Interviewer: The target is a tetratricopeptide repeat protein from an unclassified Paraclostridium: MIQRKFMTSAIDIIEEALELNPKDVDILNLKGLLKLLKCNFDEAFESFYKSSCYDNNELAKKYVNILSSEEFNIFLSRYNHAVRFVNNELYQESIQILENIRTEEPELIEPYLLLHLIYEKLGDNEKANEYMDKLREVDKDNLLLKRYCKNS

The starting design is a 68-residue minibinder: MSEEERKERREKEFRKLARYVVERLPPDSPYRKLSVEEQIEIVVGALERPAELSFPRKAARLQERRRR

The predicted pose of the binder on its target:
């Protein structure tokens, strides 16, 4: 029932534990990983960077390097373009980018949410429901999803 | 080591890490209304899906193309 996987609740738990333990590198690394999956890239980088400053651990160093890399900057530019396309109601252009990103990085959460919203706007209920179901698998307590599921 | 054994080791490490995090929650956290095992399951569930992102693999492929 309510004990299925809840990414948003997991992040809340980690952030509360971090408030009491702000230099704990294990908790900082966990925050970085989960923020990365939610495409909160600035928060992910900050968390890994703080971790690497408090202890030169391999996990934090790895993700600081990844998030500073040319390949990540190219990815981030693509992702930011897709978000701008959604905001400008250029849905087909955004779908093209987001479907590729989803295939390349299937564990990222935000592309599923964006694709769900776009297909809702386009009236493609089959695709919109498909991406809602995928989002429900990884982040059931997402605030936007909760609003829709409350009326079902 | 088999793929099955690697998965079991990884889940065991995630569960240990999740317990570590839960033990550090504030006493007044709303999540303390759940049992400790429920708190742990929430964190473990989020961790079971992280796959290593492919950014490093993509970087390696791009570097090989540039050497041509």
């Amino acid at each position: 029932m309510i004990q299925r996987k809840f990414m948003t609740s997991a992040i809340d738990i980690i952030e509360e534990a971090l408030e009491l333990n702000p230099k704990d590198v294990d908790i900082l690394n966990l925050k970085g990983l989960l923020k990365l999956l939610k495409c909160n890239f600035d928060e992910a980088f900050e968390s890994f960077y703080k971790s690497s400053c408090y202890d030169n651990n391999e996990l934090a160093k790895k993700y600081v390097n990844i998030l500073s890399s040319e390949e990540f900057n190219i990815f981030l530019s693509r992702y930011n373009h897709a978000v701008r396309f959604v905001n400008n109601e250029l849905y087909q252009e955004s779908i093209q980018i987001l479907e590729n990103i989803r295939t390349e990085e299937p564990e990222l959460i935000e592309p599923y949410l964006l694709l769900h919203l776009i297909y809702e706007k386009l009236g493609d209920n089959e695709k919109a429901n498909e991406y809602m179901d995928k989002l429900r698998e990884v982040d059931k307590d997402n605030l936007l999803l909760k609003r829709y599921c409350k009326n079902s | 080591m088999s793929e099955e054994e690697r998965k079991e080791r990884r889940e065991k490490e995630f569960r240990k890490l999740a317990r570590y995090v839960v033990e550090r929650l504030p006493p007044d956290s709303p999540y303390r209304k759940l049992s400790v095992e429920e708190q742990i399951e929430i964190v473990v569930g989020a961790l079971e899906r992280p796959a290593e992102l492919s950014f490093p693999r993509k970087a390696a492929r791009l570097q090989e193309r540039r050497r041509r």

Designer: Every structure and binding outcome here is a computational prediction, not an assay result.

Interviewer: What does R24F/F55L do to the binder?

Designer: Predicted binding is weaker. In the starting design, binder Arg24 rests against target Asn21, and binder Phe55 against target Ile66, Phe72, Phe75 and Glu105. Leucine may fill that largely hydrophobic patch less well, but the mutant has no reliable pose to confirm it.

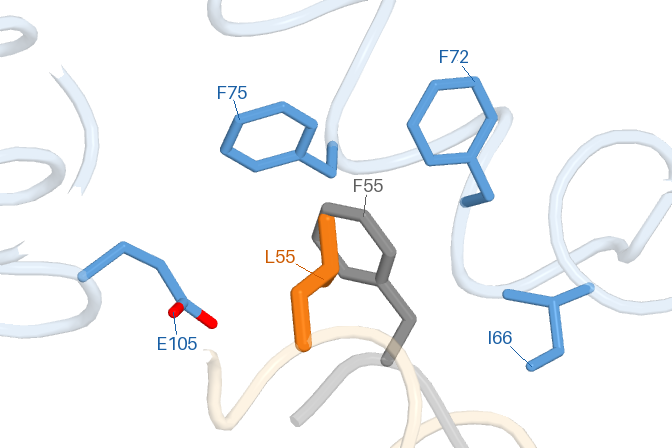
F55L near target Ile66, Phe72, Phe75 and Glu105, with the old side chain gray, the new one orange and target residues blue. Each close-up shows one of several predicted models, with close polar atoms joined by dashes; the text follows the consensus of the predictions, so the two can differ.

Interviewer: How about A46Q/S54E?

Designer: That gives a large predicted loss. Binder Ala46 sits against target Met7 and Leu34, and binder Ser54 hydrogen-bonds to target Glu105. With no dependable pose, I can only infer that glutamine crowds a nonpolar spot, or that the two glutamates repel.

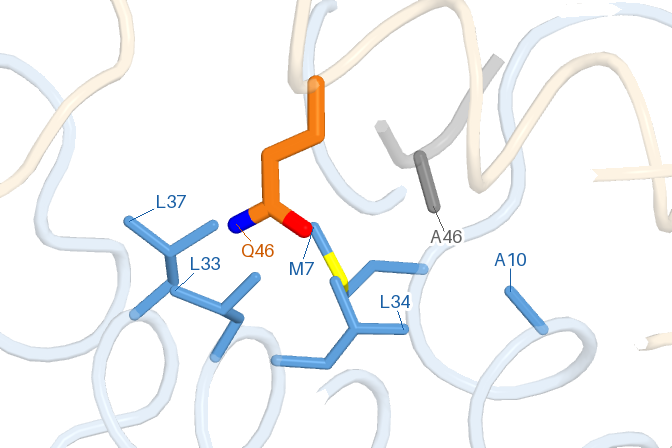
A46Q overlaid on the earlier pose, near target Met7, Leu34 and Leu37.

Interviewer: And Y20F/R49L/L62F?

Designer: The modelled interaction gets weaker, and the pose becomes uncertain. Phenylalanine lacks the hydroxyl that likely lets binder Tyr20 hydrogen-bond to target Asp24. Any relief from removing binder Arg49's charge near target Lys5 is apparently not enough. Binder Leu62 only grazes the target.

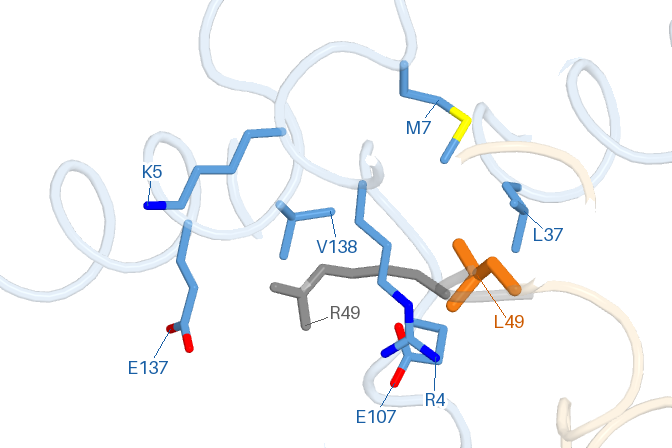
R49L near target Lys5, Glu107 and Val138.

Interviewer: What happens with V21N/L47G?

Designer: Predicted binding is much weaker, with no trustworthy pose. Binder Val21 and Leu47, one on each helix, cover target Ile14 and Leu30 respectively. Both edits take away hydrophobic surface, and glycine may also loosen the second helix.

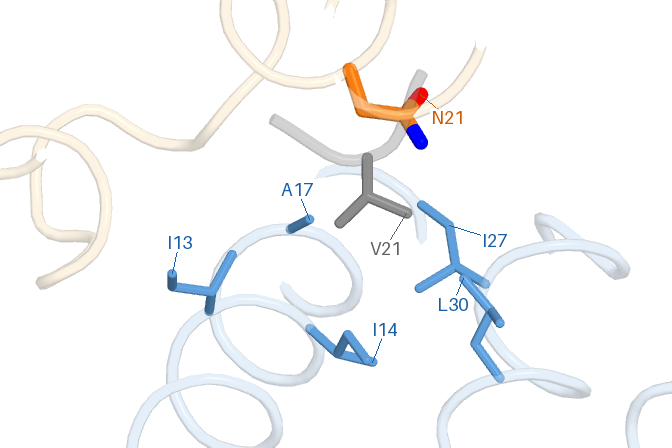
V21N overlaid on the earlier pose, near target Ile13, Ile14 and Leu30.

Interviewer: What about R24H/A59M/R66E?

Designer: It is a predicted loss, again without a settled pose. Binder Ala59 and Arg66 have little or no target contact to lose. That points tentatively to binder Arg24, whose reach to target Asn21 histidine may not match.

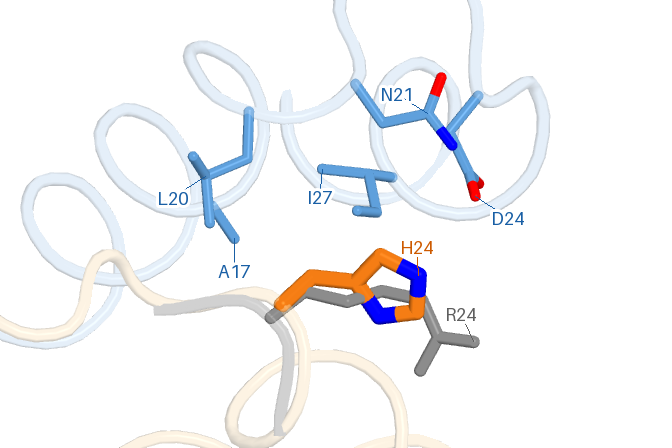
R24H near target Ala17, Asn21 and Asp24.

Interviewer: How does E41D/P56I fare?

Designer: The modelled interaction gets stronger, making this the best design so far. Binder Pro56 lies against target Ile66, while Ile56 reaches target Tyr63 too, and probably suits the second helix better. Binder Asp41 merely brushes target Met1, where Glu41 has no steady contact. Elsewhere, binder Arg49 gains a hydrogen bond to the backbone of target Glu107, though binder Leu53 leaves target Leu36. Neither edit can take sole credit.

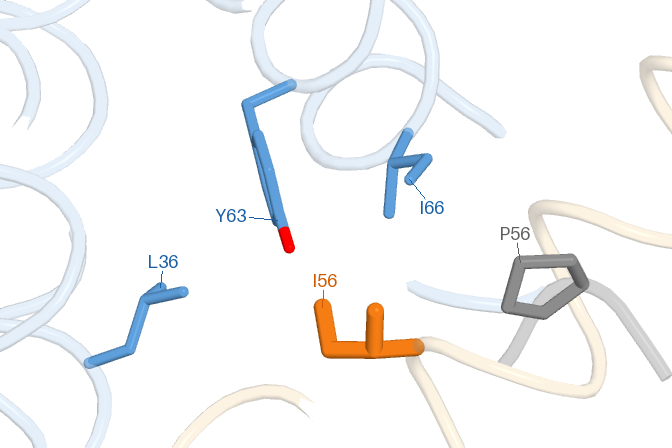
P56I near target Leu36, Tyr63 and Ile66, with the old binder overlaid on the new pose.

Interviewer: With those edits kept, what does V21I/L53A/A59L do?

Designer: Predicted binding is weaker. Binder Ile21 meets target Ile14 as valine does, and binder Leu59 extends from target Ile66 to Glu71 and Phe72. But alanine gives up binder Leu53's hold on target Leu37, Glu107 and Leu108, a plausible cost.

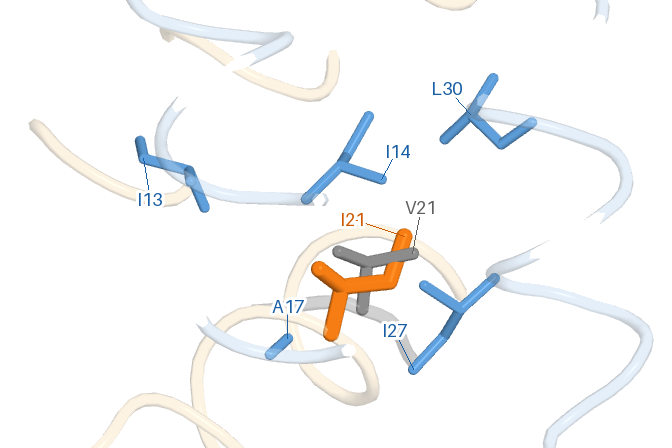
V21I near target Ile13, Ile14 and Leu30.

Interviewer: And R49F/A59F?

Designer: Predicted binding is essentially unchanged, so the best design so far stays. Binder Phe49 still touches target Leu37 and Glu107, but loses arginine's salt bridge to the latter and its hydrogen bonds to the target backbone. Binder Phe59 adds target Asn65 and Ser69 to Ile66. New packing may offset the lost polar bonds.

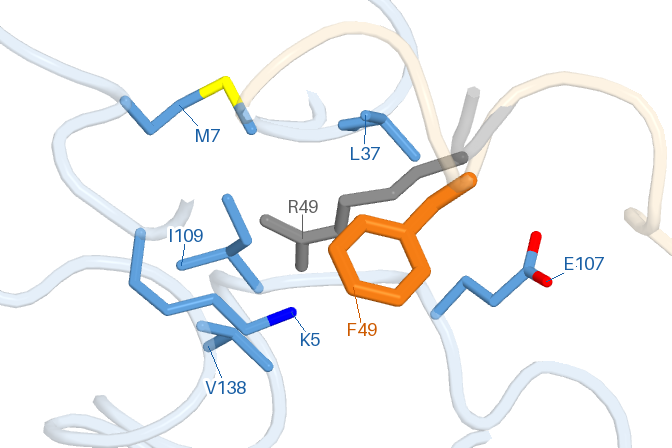
R49F near target Lys5, Leu37 and Glu107.

Interviewer: What comes of V21I/K33R/A59L?

Designer: A predicted loss, which the contacts explain poorly. Binder Ile21 adds target Leu30, binder Leu59 again reaches target Glu71 and Phe72, and neither side chain at binder position 33 engages the target, though binder Phe55 slips off target Leu108. Since Leu53 is intact here, V21I or A59L may also contribute to the earlier loss.

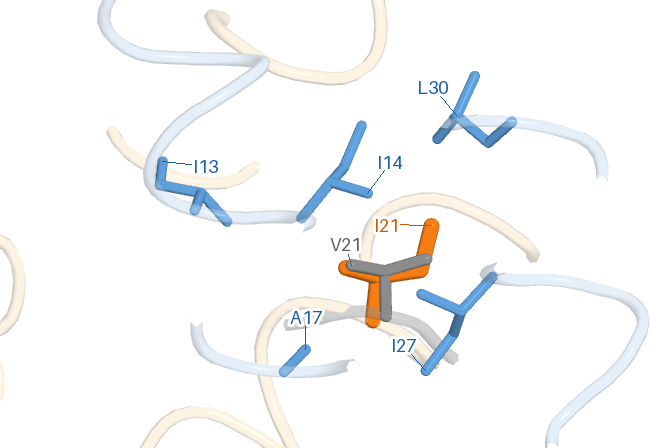
V21I beside target Ile14, Ala17 and Leu30.

Interviewer: How about Y20R/Y31A/A59H?

Designer: The modelled interaction weakens. Binder Arg20 trades tyrosine's hydrogen bond to target Asp24 for a salt bridge with target Asp26. In the binder's loop, Tyr31 spans target Ser9, Asp12 and Ile13 and hydrogen-bonds to Asp12, whereas alanine keeps only Ile13. Binder His59 adds target Asn65, but binder Leu17 and Val21 lose their hydrophobic partners. The tyrosines may help seat the first helix.

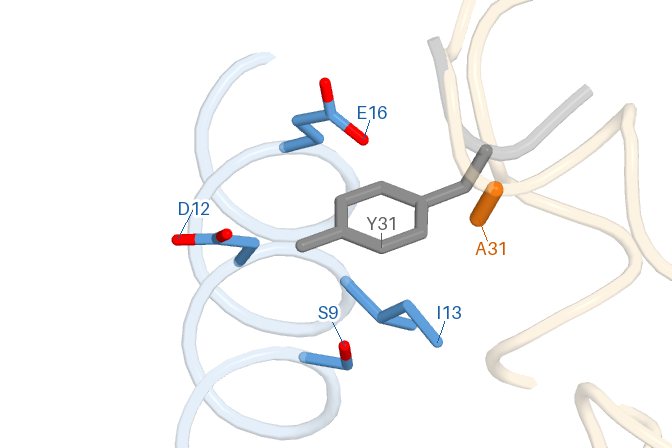
Y31A near target Ser9, Asp12 and Ile13.

Interviewer: What does L17F/L25I/S54F give?

Designer: A predicted gain, and it becomes the best design so far. Binder Phe17 keeps leucine's contact with target Leu30 and adds Asp26. In the loop, binder Ile25 covers target Ile13, Glu16 and Ala17, where leucine meets only Ile13. Binder Phe54 loses serine's side-chain hydrogen bond to target Glu105 but keeps the backbone one. Broader packing is a likely reason, though no edit is isolated.

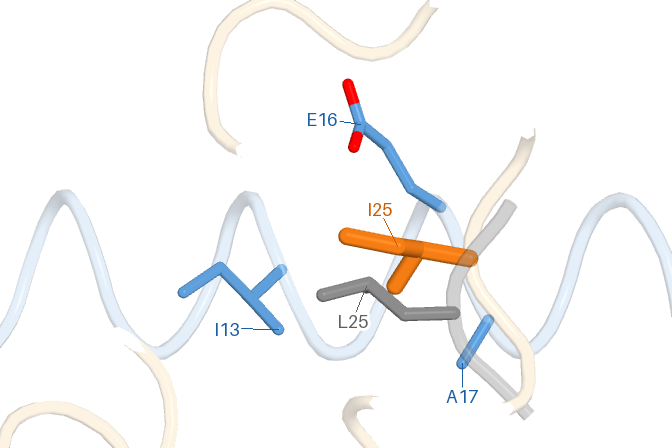
L25I near target Ile13, Glu16 and Ala17.

Interviewer: On that design, how does V21L/A59R/Q63L do?

Designer: Predicted binding is far weaker. Binder Leu21 adds target Ile13 and Ala17 to Ile14, binder Arg59 only skims target Ile66, and binder Leu63 loses glutamine's faint contacts. That hardly explains so large a drop. Every mutant replacing Val21 shows a predicted loss, so its site may favor a small hydrophobic side chain, but other edits are always present.

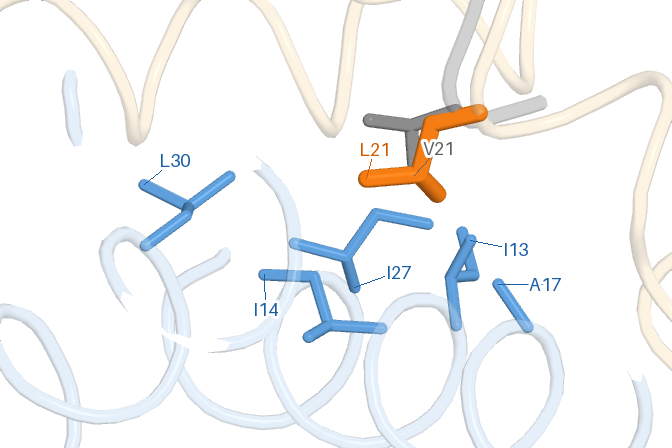
V21L near target Ile13, Ile14 and Ala17.

Interviewer: And Y31I/D41S?

Designer: The result is a predicted loss. Binder Ile31 touches target Asp12, Ile13 and Glu16, but loses Ser9 and, like alanine, cannot make tyrosine's hydrogen bond to Asp12. Binder Ser41 also drops aspartate's light contact with target Gln3 and Arg4, along with a charge that complements that arginine.

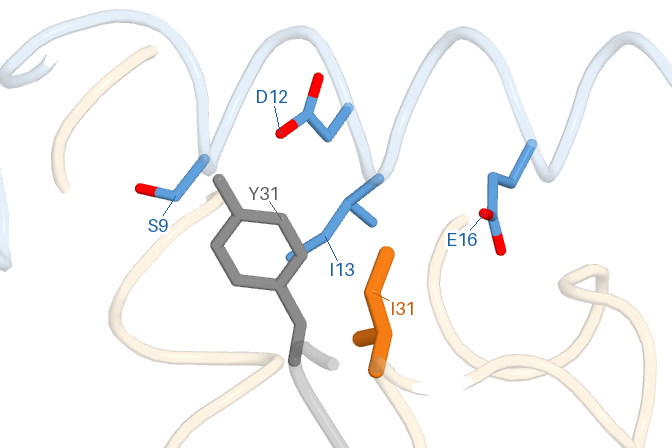
Y31I near target Ser9, Asp12, Ile13 and Glu16.

Interviewer: What about I25R/D41N?

Designer: The modelled interaction gets much weaker, and no reliable pose emerges. Arginine puts a long, charged side chain where binder Ile25 covers target Ile13 and Ala17, probably a poor fit despite nearby target Glu16. Asparagine also removes the binder's negative charge near target Arg4.

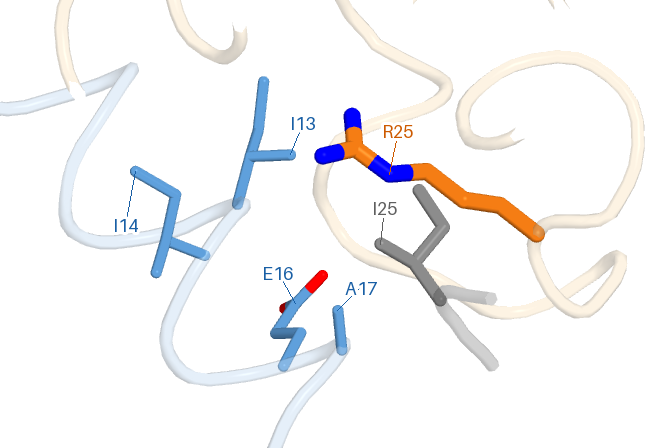
I25R overlaid on the earlier pose, near target Ile13, Glu16 and Ala17.

Interviewer: How does R24M/L53F/K58R turn out?

Designer: Predicted binding is weaker, despite added contacts. Binder Phe53 reaches target Leu36, Leu37 and Glu105 as well as Leu108, and binder Arg58 forms a new salt bridge with target Glu71. Binder Met24 adds target Ala17 but loses the backbone hydrogen bond that Arg24 has with target Asn21. That may matter, as all three replacements of Arg24 accompany predicted losses.

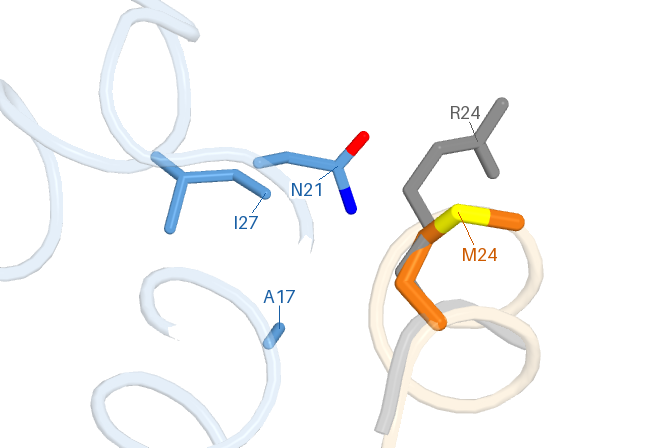
R24M near target Ala17, Asn21 and Ile27.

Interviewer: What does P50A/Q63A do?

Designer: Predicted binding is stronger, so this is now the best design so far. Binder Pro50 touches target Glu107, whereas Ala50 rests on target Leu33. Binder Ala63 sheds only faint contacts with target Asn65, Ile66 and Ser69. Binder Val44 now meets target Arg4 and binder Leu53 regains target Leu36, while binder Ile56 leaves target Tyr63. Removing proline may let the helix settle better, though the two edits cannot be separated.

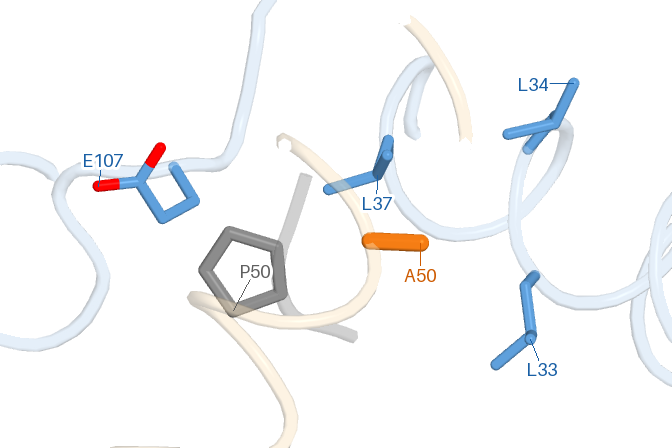
P50A near target Leu33, Leu37 and Glu107.

Interviewer: Which design is best overall?

Designer: That one, carrying L17F/L25I/E41D/P50A/S54F/P56I/Q63A. Its predicted binding is far stronger than the starting design's, and its modelled interface is confident. Its sequence is: MSEEERKERREKEFRKFARYVVERIPPDSPYRKLSVEEQIDIVVGALERAAELFFIRKAARLAERRRR

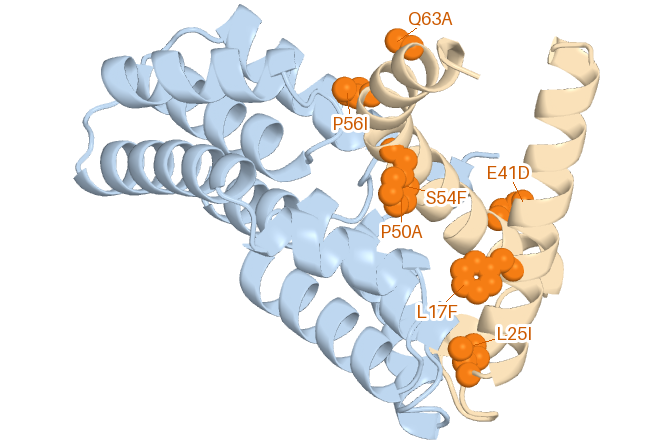
The whole final complex, with the target pale blue, the binder pale orange and side chains that differ from the start as orange spheres.

Interviewer: What does this target want from a binder?

Designer: The predictions favor hydrophobic cover for its helices. Binder Phe17 and Leu47 lie on target Leu30, and binder Val21 on target Ile14. Binder Ile25, Ile42 and Val43 gather around target Ile13, and binder Leu53 meets target Leu36 and Leu37. Small side chains seem to suit binder positions 46 and 50, against target Met7, Leu34 and Leu33.

Around that core, they favor matched polar groups: binder Tyr20 for target Asp24, binder Tyr31 for target Ser9 and Asp12, and binder Arg24 at target Asn21. Binder Glu11, Asp41 and Glu48 form salt bridges with target Arg4. Binder Arg49 pairs with target Glu107, although a mutant with phenylalanine there holds level.

They lean against prolines at binder positions 50 and 56, polar or charged replacements at 21, 25 and 46, and losing either tyrosine. Because the edits come in groups, these preferences are inferences, and extra contacts alone do not ensure a predicted gain.